A nanobody against a type II secretion system F family protein

The surface covered by the nanobody was a mostly helical patch on a type II secretion system F family protein from Pseudomonadota. Two helical stretches and a short connecting loop presented aliphatic side chains alongside polar, charged and aromatic ones. All structures and binding outcomes described here came from a predictive model, and none was measured experimentally.

Target, possibly one domain of the full protein: SQLRARGLTPITVDPLAGAGLAQRSGRSMFVRRLSTQEQALFTRQLASLIVSGLPLDEALGALADQAERQYVHELLAGIRAEVMGGSSLSVALAQHPKDFPDIYRALVSAGEHSGNLGVVLERLATYIETRNALTS

Starting nanobody: QVQLQESGGGLVQPGGSLRLSCAASGSISDFDVLGWYRQPPGKQREWVATITSSGTTNYADSVKGRFAISRDNAKNTVYLQMNDLKPEDTAVYYCNAVSIKEQSWGQGTQVTVSS

Folding the sequences together gives this model.
């Protein structure tokens, strides 16, 4: 994992390079949005867990625990907290519209109402995966 | 983009029945979920019923046993049969269609249940 690759932890090259280091770290560590790959992975993994019968809050917790980027961990933990507080998944996702566009949330909401959340998440995962492959 | 248009609303006494229709300008077979929502006076829009492409239906607790959603793919129409209507069913009713590619809403039809 990237956490174990801290071989560059003793970077003491230059205090002024701190602006450059922060710039490099900021671009990767501080991007406050899911990448298209992260969106696809989250959607596929959540679909798999829900189809397996895992409760939604437990599924979100598991995915948050294995998130590699701090932003992703915080995002998923926040969504989980909303769900544990009684919100539906679609309502919780609505707090993050940049990560989960209108059509994503609309289909999730419809899936929740129809008792079809796992199926809907699988279709979303396939769509995002296909789109990402075409634009790579 | 598929356009949706509701009809069949009106004024009805408690205990009465109404049948709402939602006509689509294109194929409803392409949507994953079709549904009915309602917005009571002064409140947020709330879910009422859904029907999936496989025909599975689901209902809000407040309408179970009184309302029935159905679809006719050949006529590209979704229906909501509303029986044993109560004053709390008073709302603007909206048809909704959702697929991976699009979401469409109708303009709404008013249902008023009053003695």
């Amino acid at each position: 994992s990237q956490l174990r690759a801290r071989g560059l932890t003793p970077i003491t090259v230059d205090p002024l390079a701190g602006a450059g280091l922060a710039q490099r770290s900021g671009r990767s560590m501080f991007v406050r949005r899911l990448s298209t790959q992260e969106q696809a992975l989250f959607t596929r993994q959540l679909a798999s867990l829900i189809v397996s019968g895992l409760p939604l809050d437990e599924a979100l917790g598991a995915l948050a625990d294995q998130a590699e980027r701090q932003y992703v961990h915080e995002l998923l933990a926040g969504i989980r907290a909303e769900v544990m507080g009684g919100s539906s998944l679609s309502v919780a996702l609505a707090q993050h519209p940049k990560d989960f566009p209108d059509i994503y949330r609309a289909l999730v909401s419809a899936g929740e109402h129809s008792g079809n959340l796992g199926v809907v998440l699988e279709r979303l995962a396939t769509y995002i995966e296909t789109r990402n492959a075409l634009t790579s | 983009q598929v356009q949706l248009q509701e009809s069949g609303g009106g004024l009805v006494q408690p205990g009465g029945s109404l049948r709402l229709s939602c006509a689509a300008s294109g194929s409803i077979s392409d949507f994953d979920v079709l549904g009915w929502y309602r917005q009571p006076p002064g409140k947020q829009r709330e879910w009422v019923a859904t029907i999936t492409s496989s025909g599975t239906t689901n209902y809000a607790d407040s309408v179970k046993g009184r309302f029935a959603i159905s679809r006719d793919n050949a006529k590209n129409t979704v229906y909501l049969q509303m029986n044993d209507l109560k004053p709390e069913d008073t709302a603007v009713y909206y048809c909704n269609a959702v697929s991976i590619k699009e979401q469409s809403w109708g303009q709404g039809t008013q249902v008023t249940v009053s003695s």

Residues were numbered sequentially along each chain, not by an antibody scheme. Each candidate was made from the current lead, initially the starting nanobody, and compared with it. All substitutions were in the binder.

1. N58Q lengthened a CDR2 asparagine that hydrogen-bonded to the backbone of target His113 and lay against Ser114. By the model, this candidate was far less likely to bind. No reliable pose emerged, but the extra methylene may have carried the amide past its backbone partner.

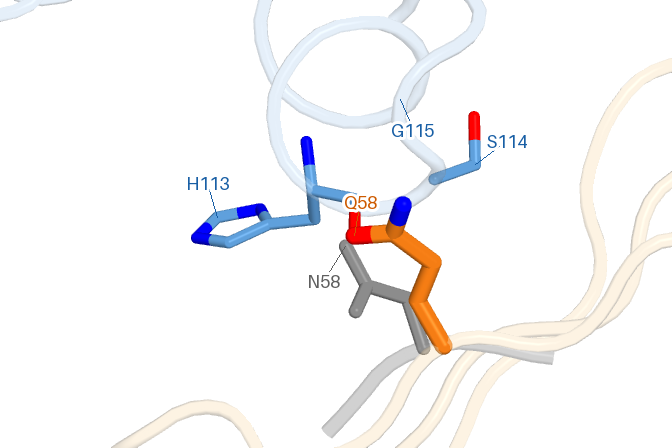
N58Q near target His113, Ser114 and Gly115, with the old side chain gray, the new one orange and target residues blue. Only one of the repeated predictions is pictured each time, with dashes for its possible hydrogen bonds; some don't hold up in repeat predictions, and the text doesn't count them.

2. D32E/V98T/I100W changed three residues touching target Leu107. In CDR1, Asp32 also formed a salt bridge with target Arg123; in CDR3, Val98 met target Ala106 and Ala110, and Ile100 met Leu124 and Tyr127. The candidate underperformed badly in silico and could not be placed with confidence. A longer acid, a hydroxyl among nonpolar groups or a bulky indole could each have been responsible.

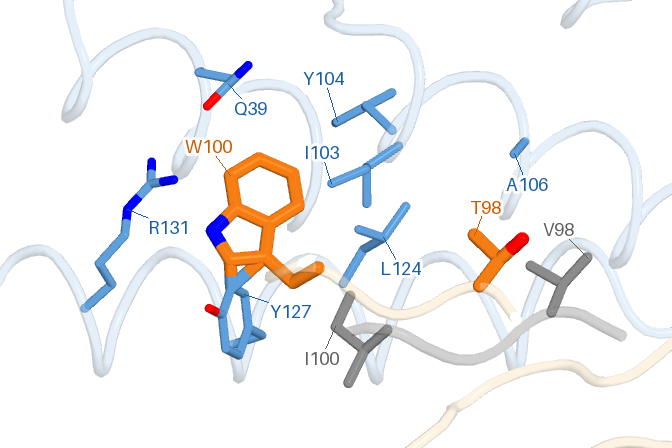
I100W and V98T, with target residues including Ile103, Ala106, Leu124 and Tyr127.

3. V33I/T52D/K101R altered one residue in each CDR. Val33 had rested on target Ala110, while Thr52 only grazed target Ser114 and Asn116, and Lys101 grazed target Ile103. The candidate outperformed the starting nanobody in silico and became the current lead. Ile33 and Arg101 kept the earlier contacts, and Asp52 gained a hydrogen bond to target Asn116. That pairing of carboxylate and amide plausibly helped, although it was not tested alone.

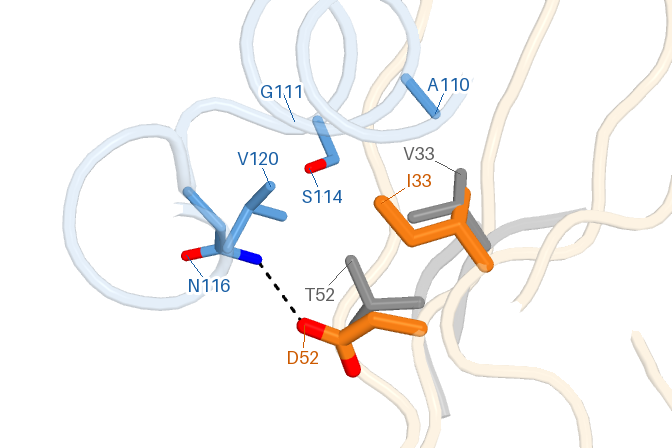
V33I and T52D, with target residues including Ala110, Ser114 and Asn116.

4. D32S/N58D/I100R replaced the binder's salt-bridge partner for target Arg123, its hydrogen-bond partner for the His113 backbone, and the isoleucine lying against Leu107, Leu124 and Tyr127. Binding became far less likely, by the model. There was no dependable pose, perhaps because polar and hydrophobic contacts were disturbed together.

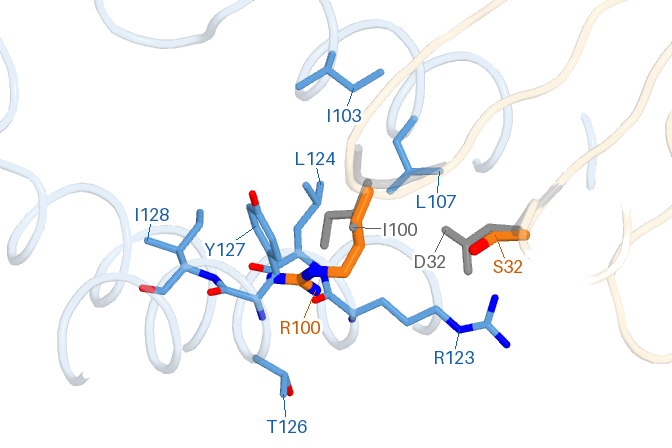
I100R and D32S laid onto the earlier design's pose, near target Leu107, Arg123, Leu124 and Tyr127.

5. D52E/S53T/I100R combined the same replacement of hydrophobic Ile100 with changes in CDR2, where Asp52 and Ser53 hydrogen-bonded to target Asn116 and Arg123, respectively. This candidate underperformed by a wide margin in silico, leaving its contacts uncertain. Arg100 was again a suspect, since it would bring a positive charge close to the target's leucines and Arg123, but its effect was not isolated.

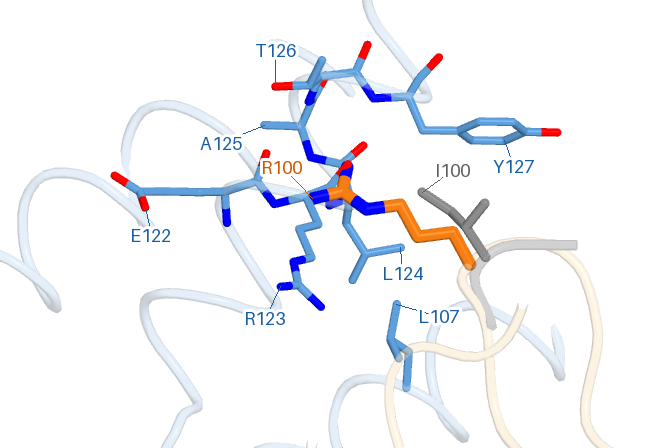
I100R laid onto the earlier design's pose, near target Leu107, Arg123, Leu124 and Tyr127.

6. S53W/V98F/R101V put aromatic rings in place of Ser53, which bonded to target Arg123, and Val98, which touched target Ala106 and Leu107. It also shortened Arg101, which skimmed target Ile103. The model rated the result much less likely to bind and offered no trustworthy complex. Either ring may have been too large for its site.

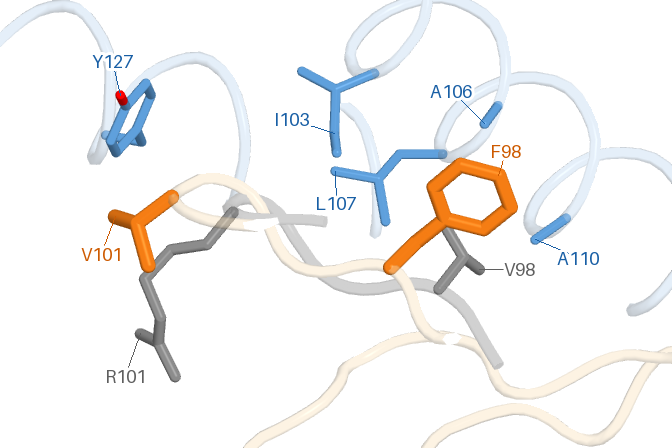
V98F and R101V, with target Ile103, Ala106, Leu107, Ala110 and Tyr127.

7. S53D placed an acid where the CDR2 serine hydrogen-bonded to target Arg123. It underperformed the current lead in silico, even though Asp53 formed a salt bridge with that arginine. Binder Asp32 already paired with Arg123, so a second carboxylate may have gained too little to repay the cost of shedding water.

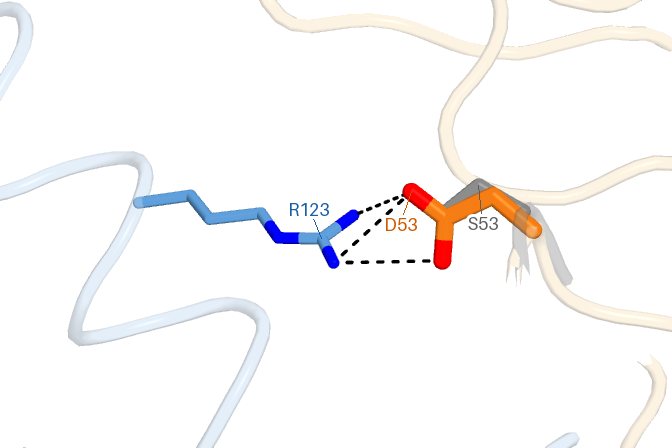
S53D beside target Arg123.

8. S99N/R101N/Q103T fell entirely within CDR3. Ser99 and Arg101 had only brushed target Ile103, whereas binder Gln103 lay against target Ala106. The candidate was far less likely to bind, by the model, and its placement was unresolved. Loss of the glutamine contact or a change in loop shape were possible causes.

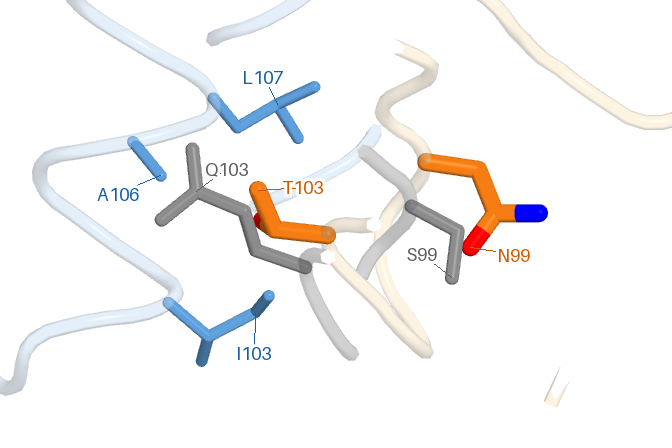
Q103T and S99N, with target Ile103, Ala106 and Leu107.

9. I33T/R101K/E102D made the CDR1 residue over target Ala110 more polar and conservatively changed two CDR3 residues at the fringe of target Ile103. In silico it underperformed severely, with no reliable pose. Because lysine had occupied position 101 at the start, suspicion fell more on the reduced hydrophobicity at 33 or the shorter acid at 102.

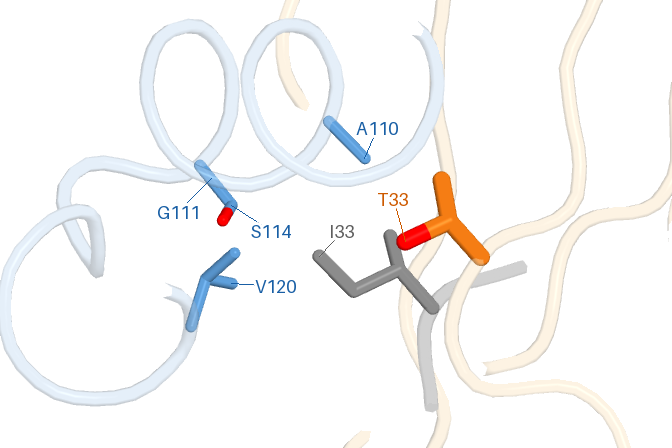
I33T, with target Ala110, Gly111, Ser114 and Val120.

10. S99W introduced a large indole at a CDR3 serine that scarcely reached target Ile103. By the model, this made binding far less likely, and no pose could be trusted. The serine's marginal contact did not explain the loss; the loop itself may have been unable to accommodate tryptophan.

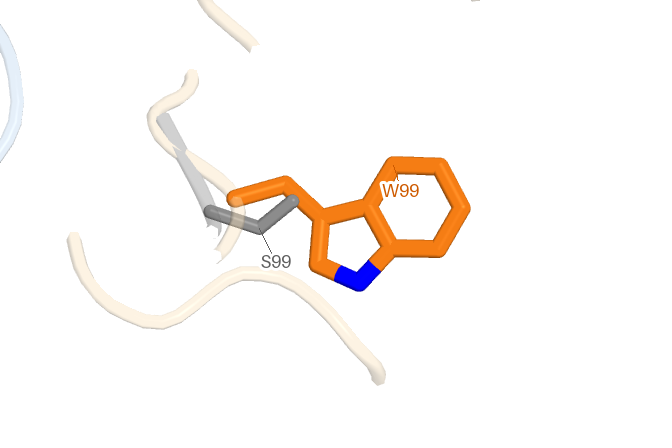
S99W laid onto the earlier design's pose, with no target residue close enough to be drawn.

11. Q103K gave a positive charge to the CDR3 position resting on target Ala106. The candidate underperformed in silico. Lys103 formed a salt bridge with target Asp102 and leaned on target Ile103 instead. A charge pair at the edge of an interface often yields little, and this one may not have made up for leaving Ala106.

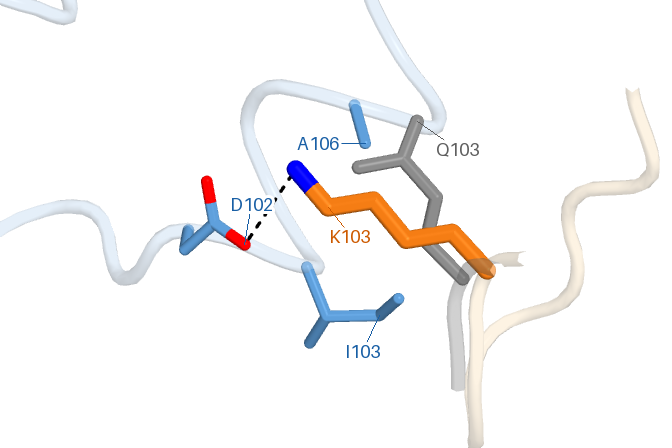
Q103K, with target Asp102, Ile103 and Ala106.

12. V98W/I100L/Q103K changed the CDR3 residues that together covered target Ala106, Leu107, Leu124 and Tyr127. The model found the candidate much less likely to bind and did not settle on a pose. Q103K had already been unfavorable alone, and crowding by Trp98 or the different branching of Leu100 may have deepened the loss.

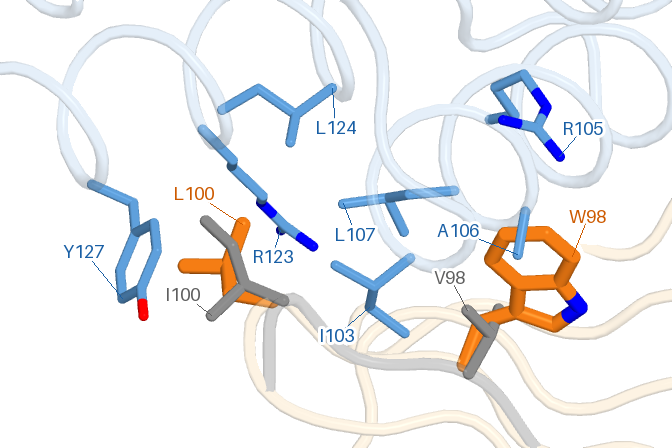
V98W and I100L laid onto the earlier design's pose, near target Ala106, Leu107, Leu124 and Tyr127.

13. I33F/I100V/R101A enlarged the CDR1 residue over target Ala110 and trimmed two in CDR3: Ile100, against target Leu107, Leu124 and Tyr127, and Arg101, just reaching target Ile103. It outperformed candidate 3 in silico and became the current lead. Phe33 spanned target Leu107, Ala110 and Val120, Val100 added target Arg123 to the isoleucine's contacts, and Ala101 met target Tyr127. Binder Tyr37 and Asp52 lost their hydrogen bonds to target His113 and Asn116, and Val98 left target Ala106. Broader nonpolar contact seemed to outweigh those losses.

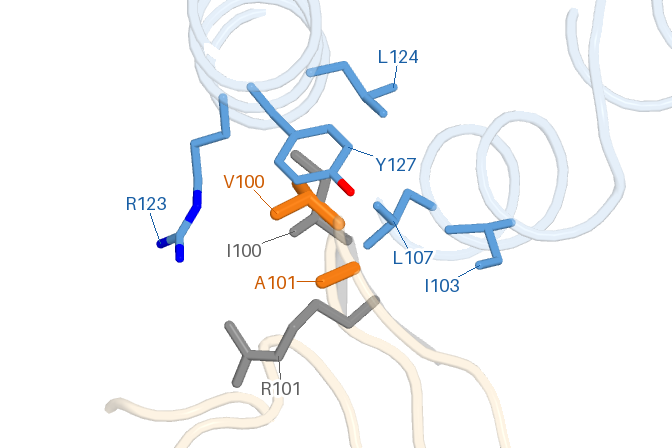
I100V and R101A, with target Ile103, Leu107, Arg123, Leu124 and Tyr127.

14. V100I restored isoleucine where valine touched target Leu107, Arg123, Leu124 and Tyr127. The reversion was less likely to bind, by the model. Ile100 kept all of these but Arg123, and binder Asn58 gained contact with target His113, but binder Asp32 and Ala101 no longer lay against Leu107 and Tyr127, respectively. In this background, the extra carbon probably hindered the seating of neighboring residues.

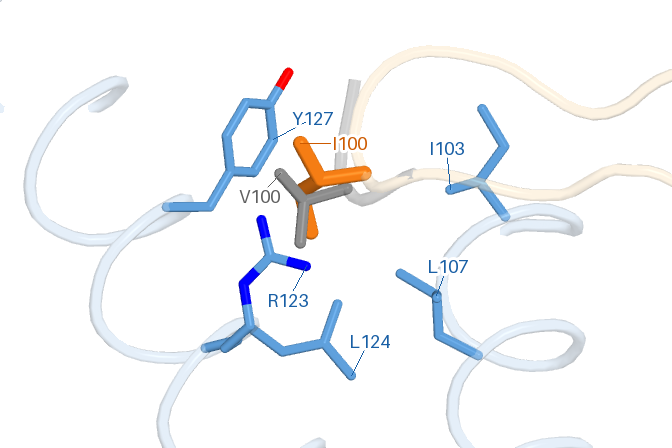
V100I, with target Ile103, Leu107, Arg123, Leu124 and Tyr127.

15. V100P replaced the same valine, set among the target's leucines, Arg123 and Tyr127, with a cyclic residue. The candidate outperformed in silico and was carried forward as the current lead. Pro100 retained only target Leu107 and Tyr127, so contacts alone did not explain the gain. Proline restricts the backbone and may have held CDR3 in a suitable shape.

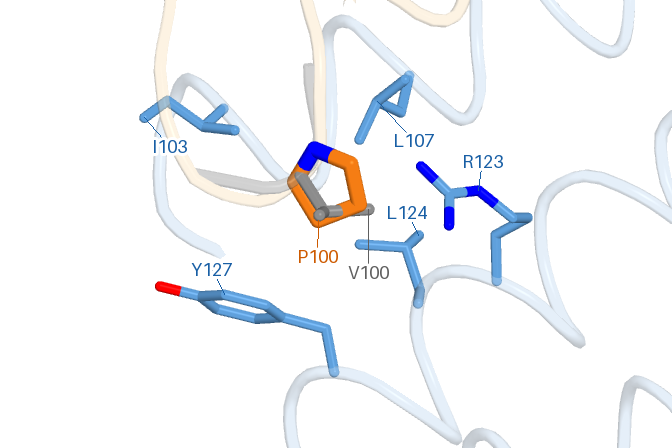
V100P, with target Ile103, Leu107, Arg123, Leu124 and Tyr127.

16. A101R returned arginine to the CDR3 position where alanine sat against target Tyr127. By the model, binding was far less likely, and the complex was poorly defined. Arginine had been tolerated in candidate 3, which suggested that it became a liability only after the surrounding substitutions had changed how the loop met the target.

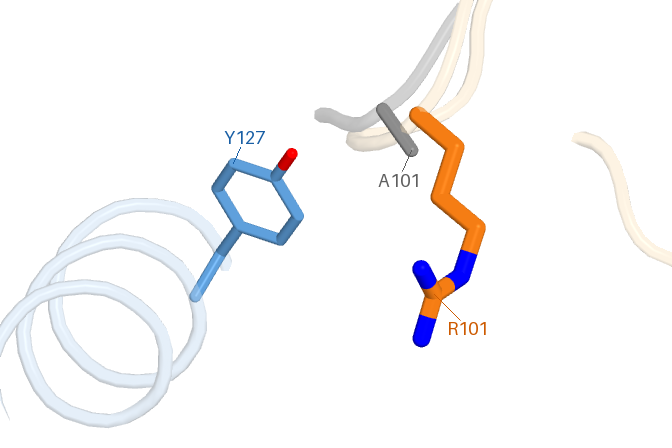
A101R laid onto the earlier design's pose, beside target Tyr127.

Candidate 15 was the best design overall, differing from the start by V33F/T52D/I100P/K101A. It far outperformed the starting nanobody in silico, and its interface was predicted with confidence.

Final nanobody: QVQLQESGGGLVQPGGSLRLSCAASGSISDFDFLGWYRQPPGKQREWVATIDSSGTTNYADSVKGRFAISRDNAKNTVYLQMNDLKPEDTAVYYCNAVSPAEQSWGQGTQVTVSS

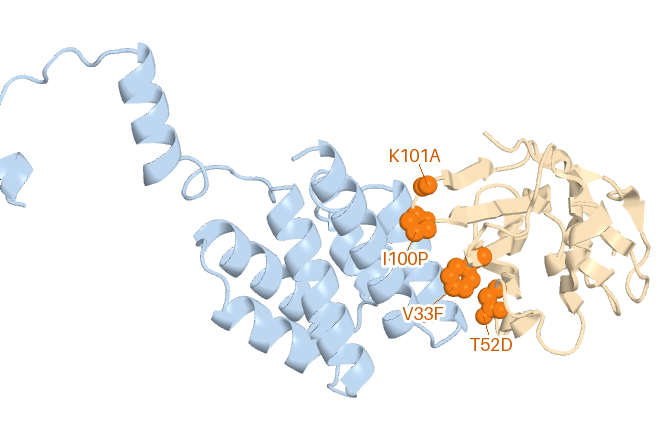
The whole final complex, with the target pale blue, the binder pale orange and side chains that differ from the start as orange spheres.

The predictions favored a binder that covered target Leu107 and its neighbors with closely fitting nonpolar groups. In the best design, aromatic Phe33 reached across target Leu107, Ala110 and Val120, Val98 lay on Leu107, and Pro100 and Ala101 met target Tyr127. Position 100 preferred a compact residue, with proline ahead of valine and valine ahead of isoleucine. Beside that proline, position 101 strongly preferred alanine to arginine. Phe33 and Asp52 each arrived with other substitutions, so their individual worth remained uncertain.

Around this center, the favored design kept the short acid Asp32 paired with target Arg123, framework Trp47 against target His113, and the short amide Asn58 against His113 and Ser114. The predictions argued against glutamine at binder position 58, tryptophan at 99, and aspartate at 53 or lysine at 103 despite their new salt bridges. Aromatic residues at 98, arginine at 100 and threonine at 33 or 98 also appeared best avoided, although that evidence came only from combined substitutions.